# Design review: an antibody Fv against SRP9

The target is the vertebrate signal recognition particle 9 kDa protein (SRP9), part of the complex that directs nascent secretory proteins to the endoplasmic reticulum. The site spans two helices, where hydrophobic side chains lie among charged and polar ones.

Target sequence: MTYIQNWEEFIKAAEKLCLSEAMKVRVVIKYRHCDGILAMKVTDDVVCLQYKTDQAQDVKKVEKFQNQLMRLMVSRESRSNLMETD

Starting Fv: VH: QVQLQQSGPRLVRPSQTLSLTCAISGDSVSAIYSLWSWIRQSPSRGLEWLGRTFYFVNWLNDYAVSVKSRITVNPDTSRNQFTLQLNSVTPEDTALYYCARSKIEFIFFPPLGFDYWGQGTLVTVSS VL: QSALTQPASVSGSPGQSITISCTGTSSEVGDLDDLNWYQQHPDKAPKVLLYEGSKRPSGVSSRFSGSKSGNTASLTISGLQAEDQADYHCSSETIGGTEVFGGGTKLTVL

Predicted starting complex, target first:
């Protein structure tokens, strides 16, 4: 399993994936209580971008990114539904 | 040279809709990585960001929680402008209103601050 | 009520250095790495002084510098001049992807 170590590199790659495969992108976030690891995956089922952290201070930036990505996913669904109706 | 020119009525009655327009020159309202915001200022509340519109894959909006139920910010690509509509105004909405641009390097990064501002429009909400 | 708290006023004499603080006061703002500073003269729109905590746009004097310690960002104005008398605002993006401003600081040059 390959993780992008640098946060800025991870979110730049996520942006690029959203631009190219906007209707297929999904996100998975898991928190592992036993070792305090927060893991995040952004994927279109072909490309898989992964980030992990054990730093409590990173929770805020991950939460912020998740909120931003969710807004994009909702907007993409609306556009996708319109195209499918014809 | 980006310039933002505001227009709209300066007096609005309570319960009506406040509508303002911001015309853009030197940039496009649909330019990727340009975010188009409305900000207001009053003695009691200081500067208050209200909301924005921007284009990334689709047109997107973000609105301040305090006004989210009443606000709409729309682009107009044919006139290269964007608008504010604030419904159901009260005297607490009396303020100096600005439109402003911010740049963003990547969509998931924070914006770089508001580098261009309109001239300001003092809107009074009273009977 | 703002997630960013600034002192209401500061003052200094010409030639001195002064510092204006901006403190994150809730879980609504992040680590302030994105914090912006604005200068506003009377009857004028704000003008960006610093972005990303300390970066200066072209045309902004090197007398303006920014720093951060913990949840507090600071704007330092060295070699204070009469024209520096203005209001100063900080801003940051929230976790929810919105923007917030501090309450503003009035700088008086004595």
């Amino acid at each position: 399993m390959t993780y992008i170590q640098n946060w800025e590199e991870f979110i730049k790659a996520a942006e690029k994936l959203c631009l190219s495969e906007a209707m297929k992108v999904r996100v998975v976030i898991k928190y592992r209580h036993c070792d305090g690891i927060l893991a995040m995956k952004v994927t279109d089922d072909v490309v898989c971008l992964q980030y992990k952290t054990d730093q409590a201070q990173d929770v805020k930036k991950v939460e912020k990114f998740q909120n931003q990505l969710m807004r994009l996913m909702v907007s993409r669904e609306s556009r996708s539904n319109l195209m499918e109706t014809d | 040279q980006v310039q933002l020119q505001q227009s709209g009525p300066r007096l609005v009655r309570p319960s009506q809709t406040l509508s303002l327009t911001c015309a853009i020159s030197g940039d496009s309202v649909s330019a990727i990585y340009s975010l188009w915001s409305w900000i207001r200022q009053s003695p009691s509340r200081g500067l208050e960001w209200l909301g924005r519109t921007f284009y990334f894959v689709n047109w997107l909006n973000d609105y301040a929680v305090s006004v989210k139920s009443r606000i709409t910010v729309n682009p107009d690509t044919s006139r290269n402008q964007f608008t504010l509509q604030l419904n159901s105004v009260t005297p607490e909405d009396t303020a100096l209103y600005y439109c402003a641009r911010s740049k963003i390097e990547f969509i998931f990064f924070p914006p770089l601050g508001f580098d261009y501002w309109g001239q300001g429009t003092l809107v009074t909400v009273s009977s | 009520q703002s997630a960013l708290t600034q002192p209401a006023s500061v003052s200094g004499s010409p030639g001195q250095s002064i510092t204006i603080s901006c403190t994150g006061t809730s879980s609504e703002v992040g680590d302030l790495d994105d914090l912006n500073w604005y200068q506003q003269h009377p009857d004028k729109a704000p003008k960006v002084l610093l972005y990303e905590g300390s970066k200066r746009p072209s045309g902004v004097s090197s007398r303006f510098s920014g720093s951060k310690s913990g949840n507090t960002a600071s704007l330092t104005i060295s070699g204070l001049q009469a024209e520096d008398q203005a209001d100063y605002h900080c801003s940051s993006e929230t976790i929810g992807g919105t923007e917030v401003f501090g309450g503003g600081t009035k700088l008086t040059v004595l």

HC and LC mark the binder's heavy and light chains, and numbering is sequential along each chain. At the start, the HC CDR-H2 and CDR-H3 loops cover the surface around target Ile11, Glu15, Leu19, Phe65 and Leu72, while the LC meets target Lys60, Lys64 and Arg71.

All structures here, and every gain, loss or unchanged result, are computed rather than measured. Each variant is made from, and compared with, the best design so far, called the reference.

## 1. HC Asn58Ser

HC Asn58Ser, in CDR-H2, leaves predicted binding about the same. Asparagine lies against target Arg79 and hydrogen-bonds to it, whereas the shorter serine only grazes target Ser75 and Arg79. That hydrogen bond therefore seems to contribute little. The starting design remains the reference.

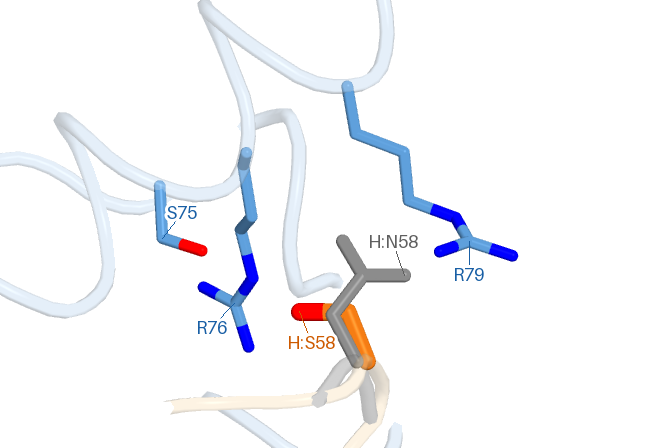
HC Asn58Ser beside target Ser75, Arg76 and Arg79, with the old side chain gray, the new one orange and target residues blue. Each close-up shows one of several predicted models, with close polar atoms joined by dashes; the text counts only contacts that most of the models share.

## 2. HC Phe106Val

HC Phe106Val, in CDR-H3, is predicted to strengthen binding. Valine keeps the ring's contacts with target Lys12 and Glu15, and HC Tyr33 settles against Glu15, although a few contacts lapse elsewhere, including the LC Val29 backbone hydrogen bond to target Lys60. This charged patch may have little use for a large aromatic group. The variant becomes the reference.

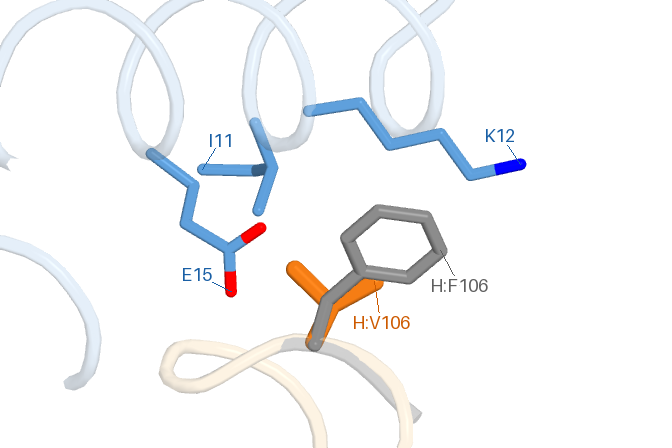
HC Phe106Val with target Ile11, Lys12 and Glu15.

## 3. HC Phe108Val

HC Phe108Val, also in CDR-H3, gives a far poorer predicted binder. Phenylalanine reaches both helices, touching target Ile11, Glu15 and Cys18 on one and Phe65, Gln68 and Leu69 on the other. Valine is probably too small to replace it, though the variant cannot be placed reliably on the target. Phenylalanine stays.

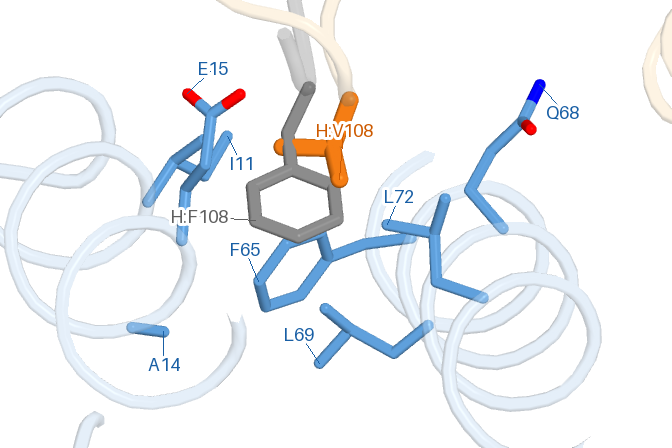
HC Phe108Val among target Ile11, Ala14, Glu15, Phe65, Gln68, Leu69 and Leu72.

## 4. HC Phe108Pro

HC Phe108Pro greatly underperforms the reference in silico and is dropped. No dependable structure of the complex emerges. Proline removes the ring that bridges the helices and also restricts the loop's backbone, and either effect could contribute.

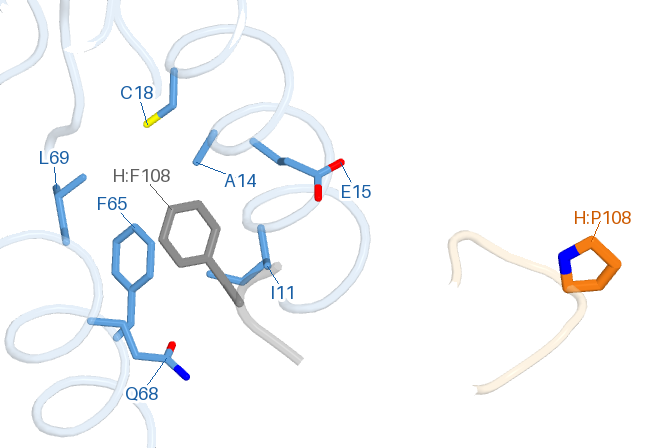
HC Phe108Pro overlaid on the reference pose, near target Ile11, Glu15, Cys18, Phe65 and Leu69.

## 5. HC Val106Asn

With HC Val106Asn, the Fv is a better predicted binder and becomes the reference. Asparagine gives up valine's contact with target Lys12, but stays against Glu15 and adds a hydrogen bond to it. Next door, HC Ile107 gains a backbone hydrogen bond to target Gln68 and contact with Leu72. A compact, neutral amide plausibly suits this polar surface better than a hydrocarbon does.

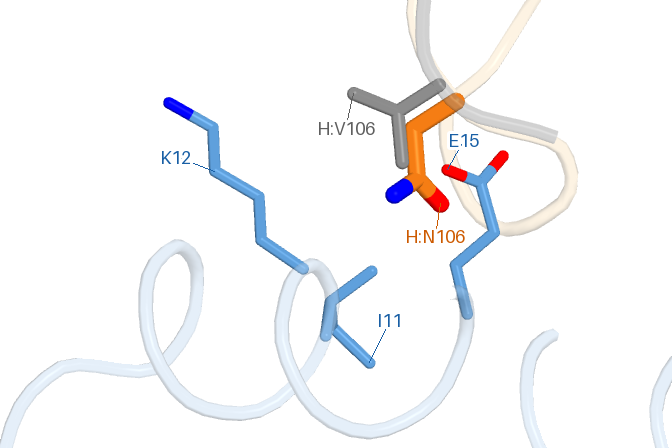
HC Val106Asn with target Ile11, Lys12 and Glu15.

## 6. HC Phe108Ile

HC Phe108Ile is predicted to weaken binding sharply and is not kept. The pose shifts: isoleucine retains target Ile11 and Phe65 and meets Trp7 and Lys64, but leaves Ala14, Glu15, Cys18, Gln68, Leu69 and Leu72. Its backbone hydrogen-bonds to target Lys64, while HC Asn106 loses its hold on target Glu15. Hydrophobicity alone appears insufficient without the ring's size and flat shape.

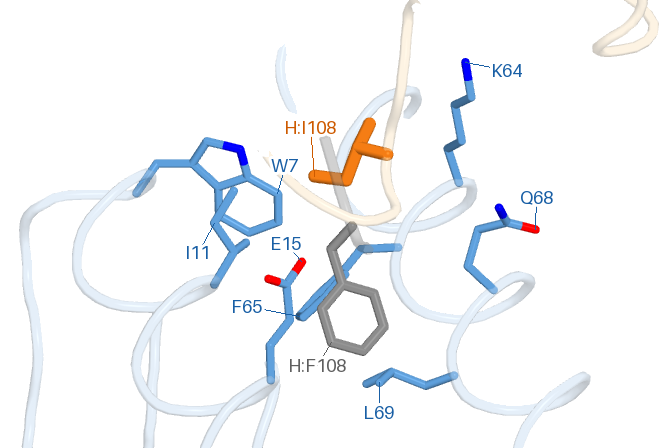
HC Phe108Ile among target Trp7, Ile11, Glu15, Lys64, Phe65, Gln68 and Leu69.

## 7. HC Ile107Lys

HC Ile107Lys, in CDR-H3, makes a much poorer predicted binder. Isoleucine rests against target Glu15, Gln68 and Leu72, with backbone hydrogen bonds to Glu15 and Gln68. The lysine variant's placement is uncertain, but partly burying a charge may cost more than the nearby glutamate can repay. The reference stands.

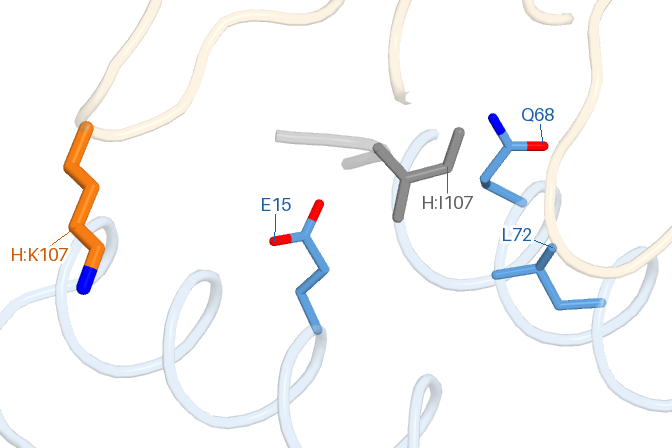
HC Ile107Lys overlaid on the reference pose, with target Glu15, Gln68 and Leu72.

## 8. HC Phe109Ser

HC Phe109Ser, in CDR-H3, outperforms the reference in silico and is carried forward. Phenylalanine lies across target Glu8, Ile11 and Lys12, whereas serine only skims Glu8, Ile11 and Lys64. Meanwhile HC Asn106 trades its hydrogen bond to target Glu15 for one to the Ile11 backbone, and HC Ile107 loses touch with target Leu72. Removing bulk may let the loop seat more favorably, since serine itself adds little contact.

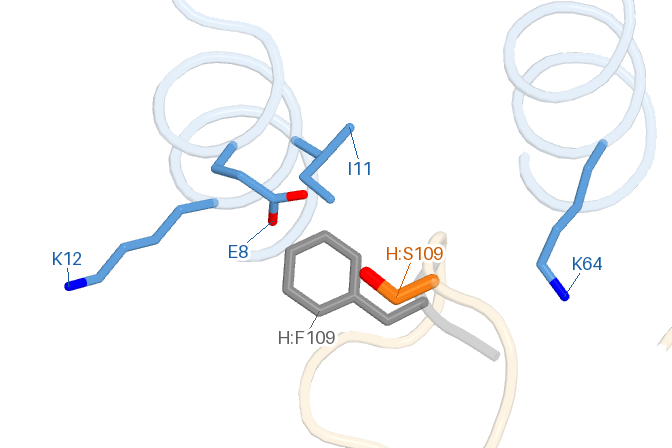
HC Phe109Ser with target Glu8, Ile11, Lys12 and Lys64.

## 9. HC Phe108Val

HC Phe108Val, now alongside HC Asn106 and Ser109, is again predicted to weaken binding greatly. In a shifted pose, valine touches target Trp7, Ile11, Lys64 and Phe65, much as isoleucine does, and HC Asn106 loses its hydrogen bond to target Ile11. The altered loop apparently still depends on the ring, which is retained.

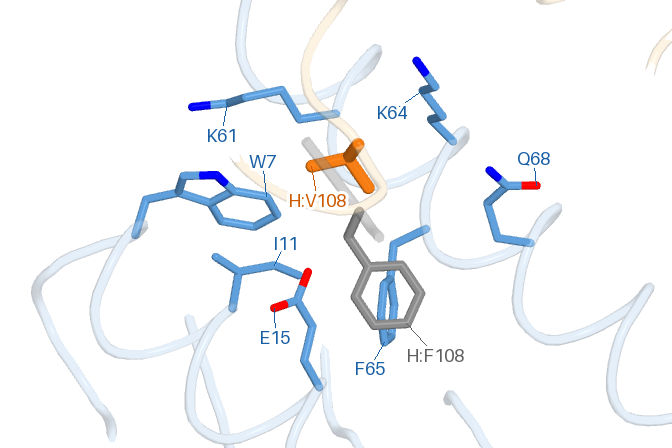
HC Phe108Val among target Trp7, Ile11, Glu15, Lys61, Lys64, Phe65 and Gln68.

## 10. HC Phe54Tyr

HC Phe54Tyr, in CDR-H2, yields a better predicted binder and the new reference. Phenylalanine scarcely reaches target Gln68 and Arg71, while tyrosine hydrogen-bonds to Gln68. HC Leu60 also gains contact with target Leu72, and target Arg71 exchanges a backbone partner, HC Asn61, for LC Gly96. The likely benefit is that the hydroxyl gives an underused ring a polar partner.

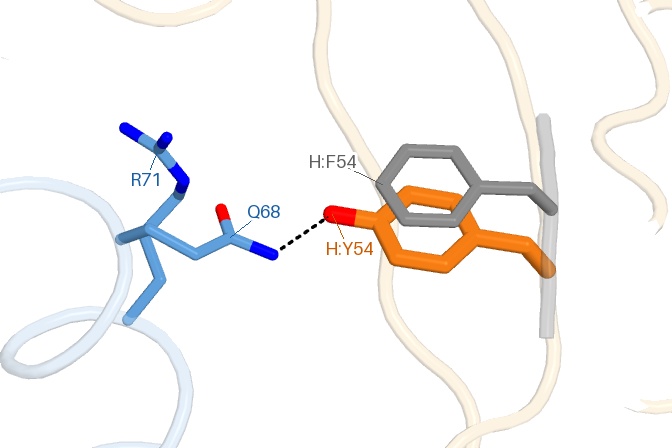
HC Phe54Tyr with target Gln68 and Arg71.

## 11. HC Phe108Leu

HC Phe108Leu underperforms by a wide margin in silico and is set aside. Leucine keeps target Ala14, Glu15, Phe65 and Leu69 but misses Ile11, Cys18, Gln68 and Leu72, suggesting that it fills only part of the pocket. The salt bridge to target Lys64 also passes from LC Glu93 to LC Asp34.

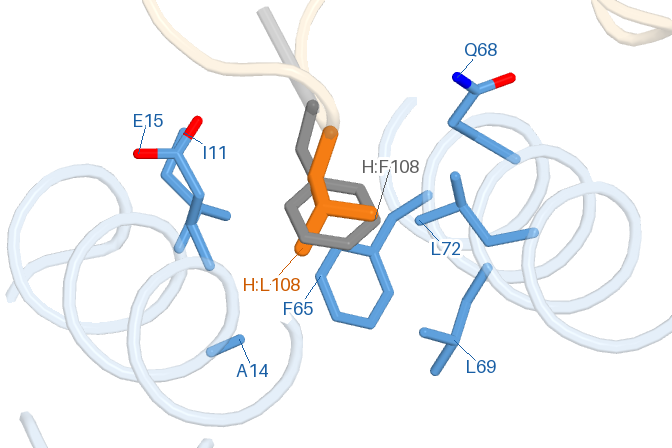
HC Phe108Leu among target Ile11, Ala14, Glu15, Phe65, Gln68, Leu69 and Leu72.

## 12. HC Phe108His

HC Phe108His is a far poorer predicted binder, so the reference holds. The modelled complex is too uncertain to assign new contacts. Histidine is flat and aromatic, but its smaller, more polar ring probably matches this largely hydrophobic pocket poorly.

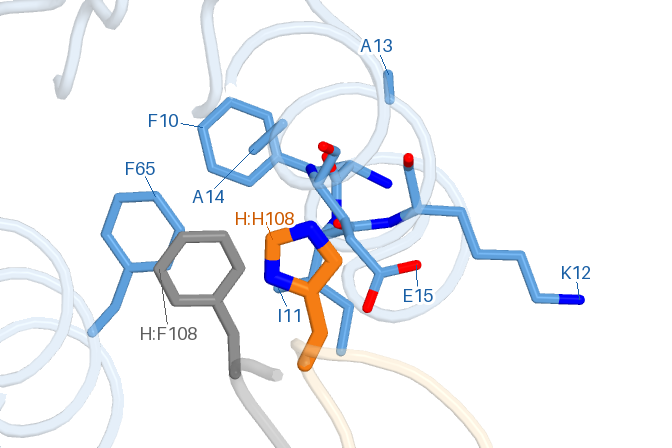
HC Phe108His overlaid on the reference pose, near target Ile11, Ala14, Glu15 and Phe65.

## 13. HC Ile107Leu

HC Ile107Leu is roughly neutral in silico. Leucine preserves the backbone hydrogen bonds to target Glu15 and Gln68 and adds side-by-side contact with Gln68, while HC Phe56 and Phe108 lose target Cys18. Either aliphatic side chain seems able to support the backbone interactions. The reference keeps isoleucine.

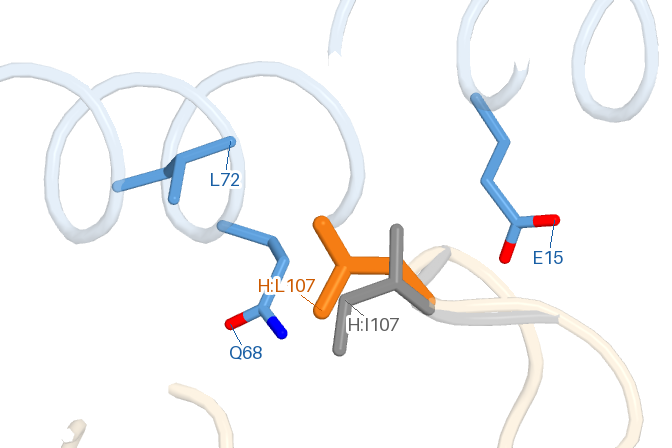
HC Ile107Leu with target Glu15, Gln68 and Leu72.

## 14. HC Phe108Arg

HC Phe108Arg is predicted to weaken binding severely and is not adopted. There is no trustworthy pose to interpret. In phenylalanine's place, a charged guanidinium group would sit among target Ile11, Phe65 and Leu69, where shedding its water is likely to be costly.

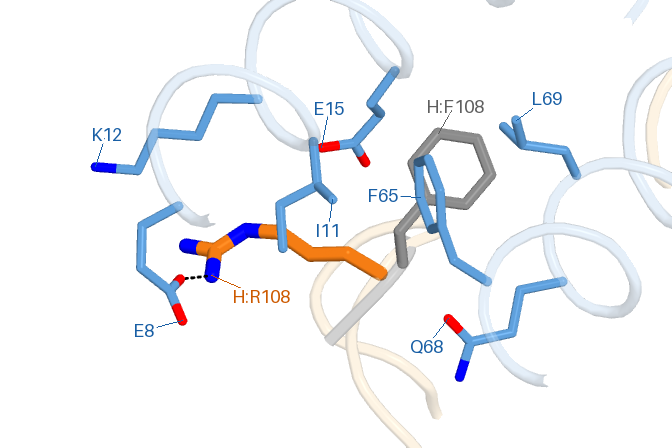
HC Phe108Arg among target Glu8, Ile11, Lys12, Glu15, Phe65, Gln68 and Leu69.

## 15. LC Val29Asp

LC Val29Asp, in CDR-L1, makes no clear difference to predicted binding. Valine's backbone hydrogen-bonds to target Lys60, whereas aspartate only brushes that lysine and forms no salt bridge. Elsewhere, HC Leu60 gains contact with target Arg71. A nearby opposite charge seems to offer no net benefit here, and valine stays.

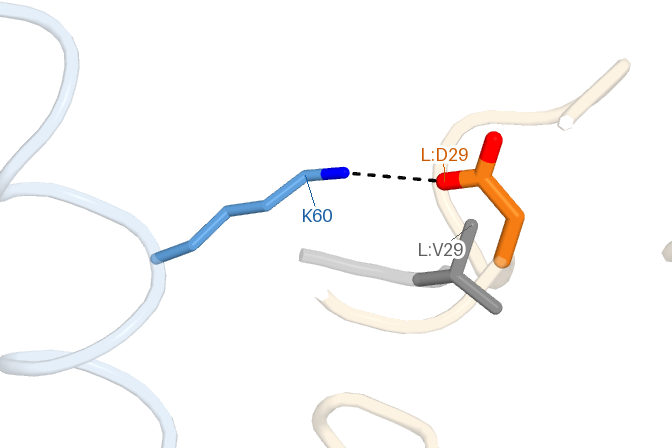
LC Val29Asp with target Lys60.

## 16. HC Asn106Lys

HC Asn106Lys underperforms heavily in silico and is not kept. Lysine forms a salt bridge with target Glu8 and lies along Ile11 and Lys12, but gives up asparagine's hydrogen bond to the Ile11 backbone and its contact with Glu15. HC Ile107 also loses its backbone hydrogen bond to target Gln68. The long side chain may unseat the loop, and its charge may be unwelcome beside target Lys12.

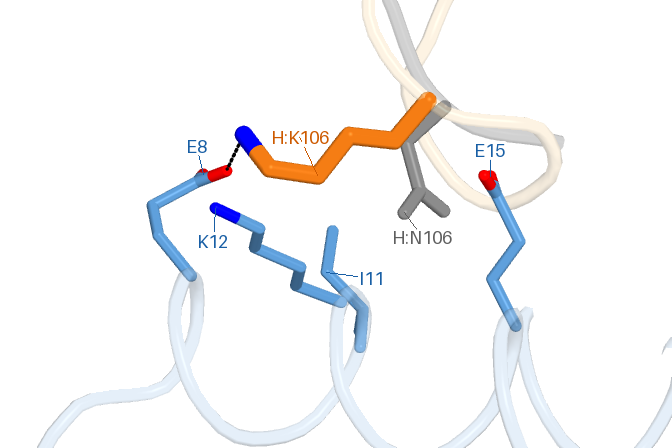
HC Asn106Lys with target Glu8, Ile11, Lys12 and Glu15.

## Overall best design

The best design carries HC Phe54Tyr + Phe106Asn + Phe109Ser and is a far better predicted binder than the start.

Final Fv: VH: QVQLQQSGPRLVRPSQTLSLTCAISGDSVSAIYSLWSWIRQSPSRGLEWLGRTYYFVNWLNDYAVSVKSRITVNPDTSRNQFTLQLNSVTPEDTALYYCARSKIENIFSPPLGFDYWGQGTLVTVSS VL: QSALTQPASVSGSPGQSITISCTGTSSEVGDLDDLNWYQQHPDKAPKVLLYEGSKRPSGVSSRFSGSKSGNTASLTISGLQAEDQADYHCSSETIGGTEVFGGGTKLTVL

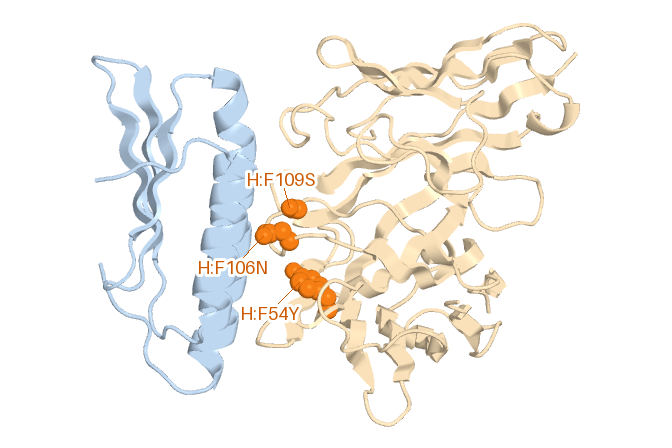
The whole final complex, with the target pale blue, the binder pale orange and the side chains that differ from the start as orange spheres.

## What this target wants from a binder

Above all, the predictions favor phenylalanine at HC 108, spanning the helices between target Ile11, Ala14, Cys18, Phe65, Leu69 and Leu72. Valine, isoleucine, leucine, proline, histidine and arginine all fall far short.

Around that anchor, they favor a compact, neutral hydrogen-bonding residue, asparagine, at HC 106, isoleucine or leucine at HC 107 with its backbone bonded to target Glu15 and Gln68, and serine over phenylalanine at HC 109. In CDR-H2, they prefer tyrosine at HC 54, where it reaches target Gln68. HC 58 and LC 29 each tolerate the one substitution tried.

The modelled interface also includes hydrophobic contacts from HC Phe56, Val57 and Leu60, a hydrogen bond from HC Tyr33 to target Glu15, and salt bridges from HC Asp62 to target Arg71 and LC Glu93 to target Lys64. No variant tests these positions.

The predictions argue against replacing the anchor, against phenylalanine at HC 106 or 109, and against lysine at HC 106 or 107, even with target glutamates close by.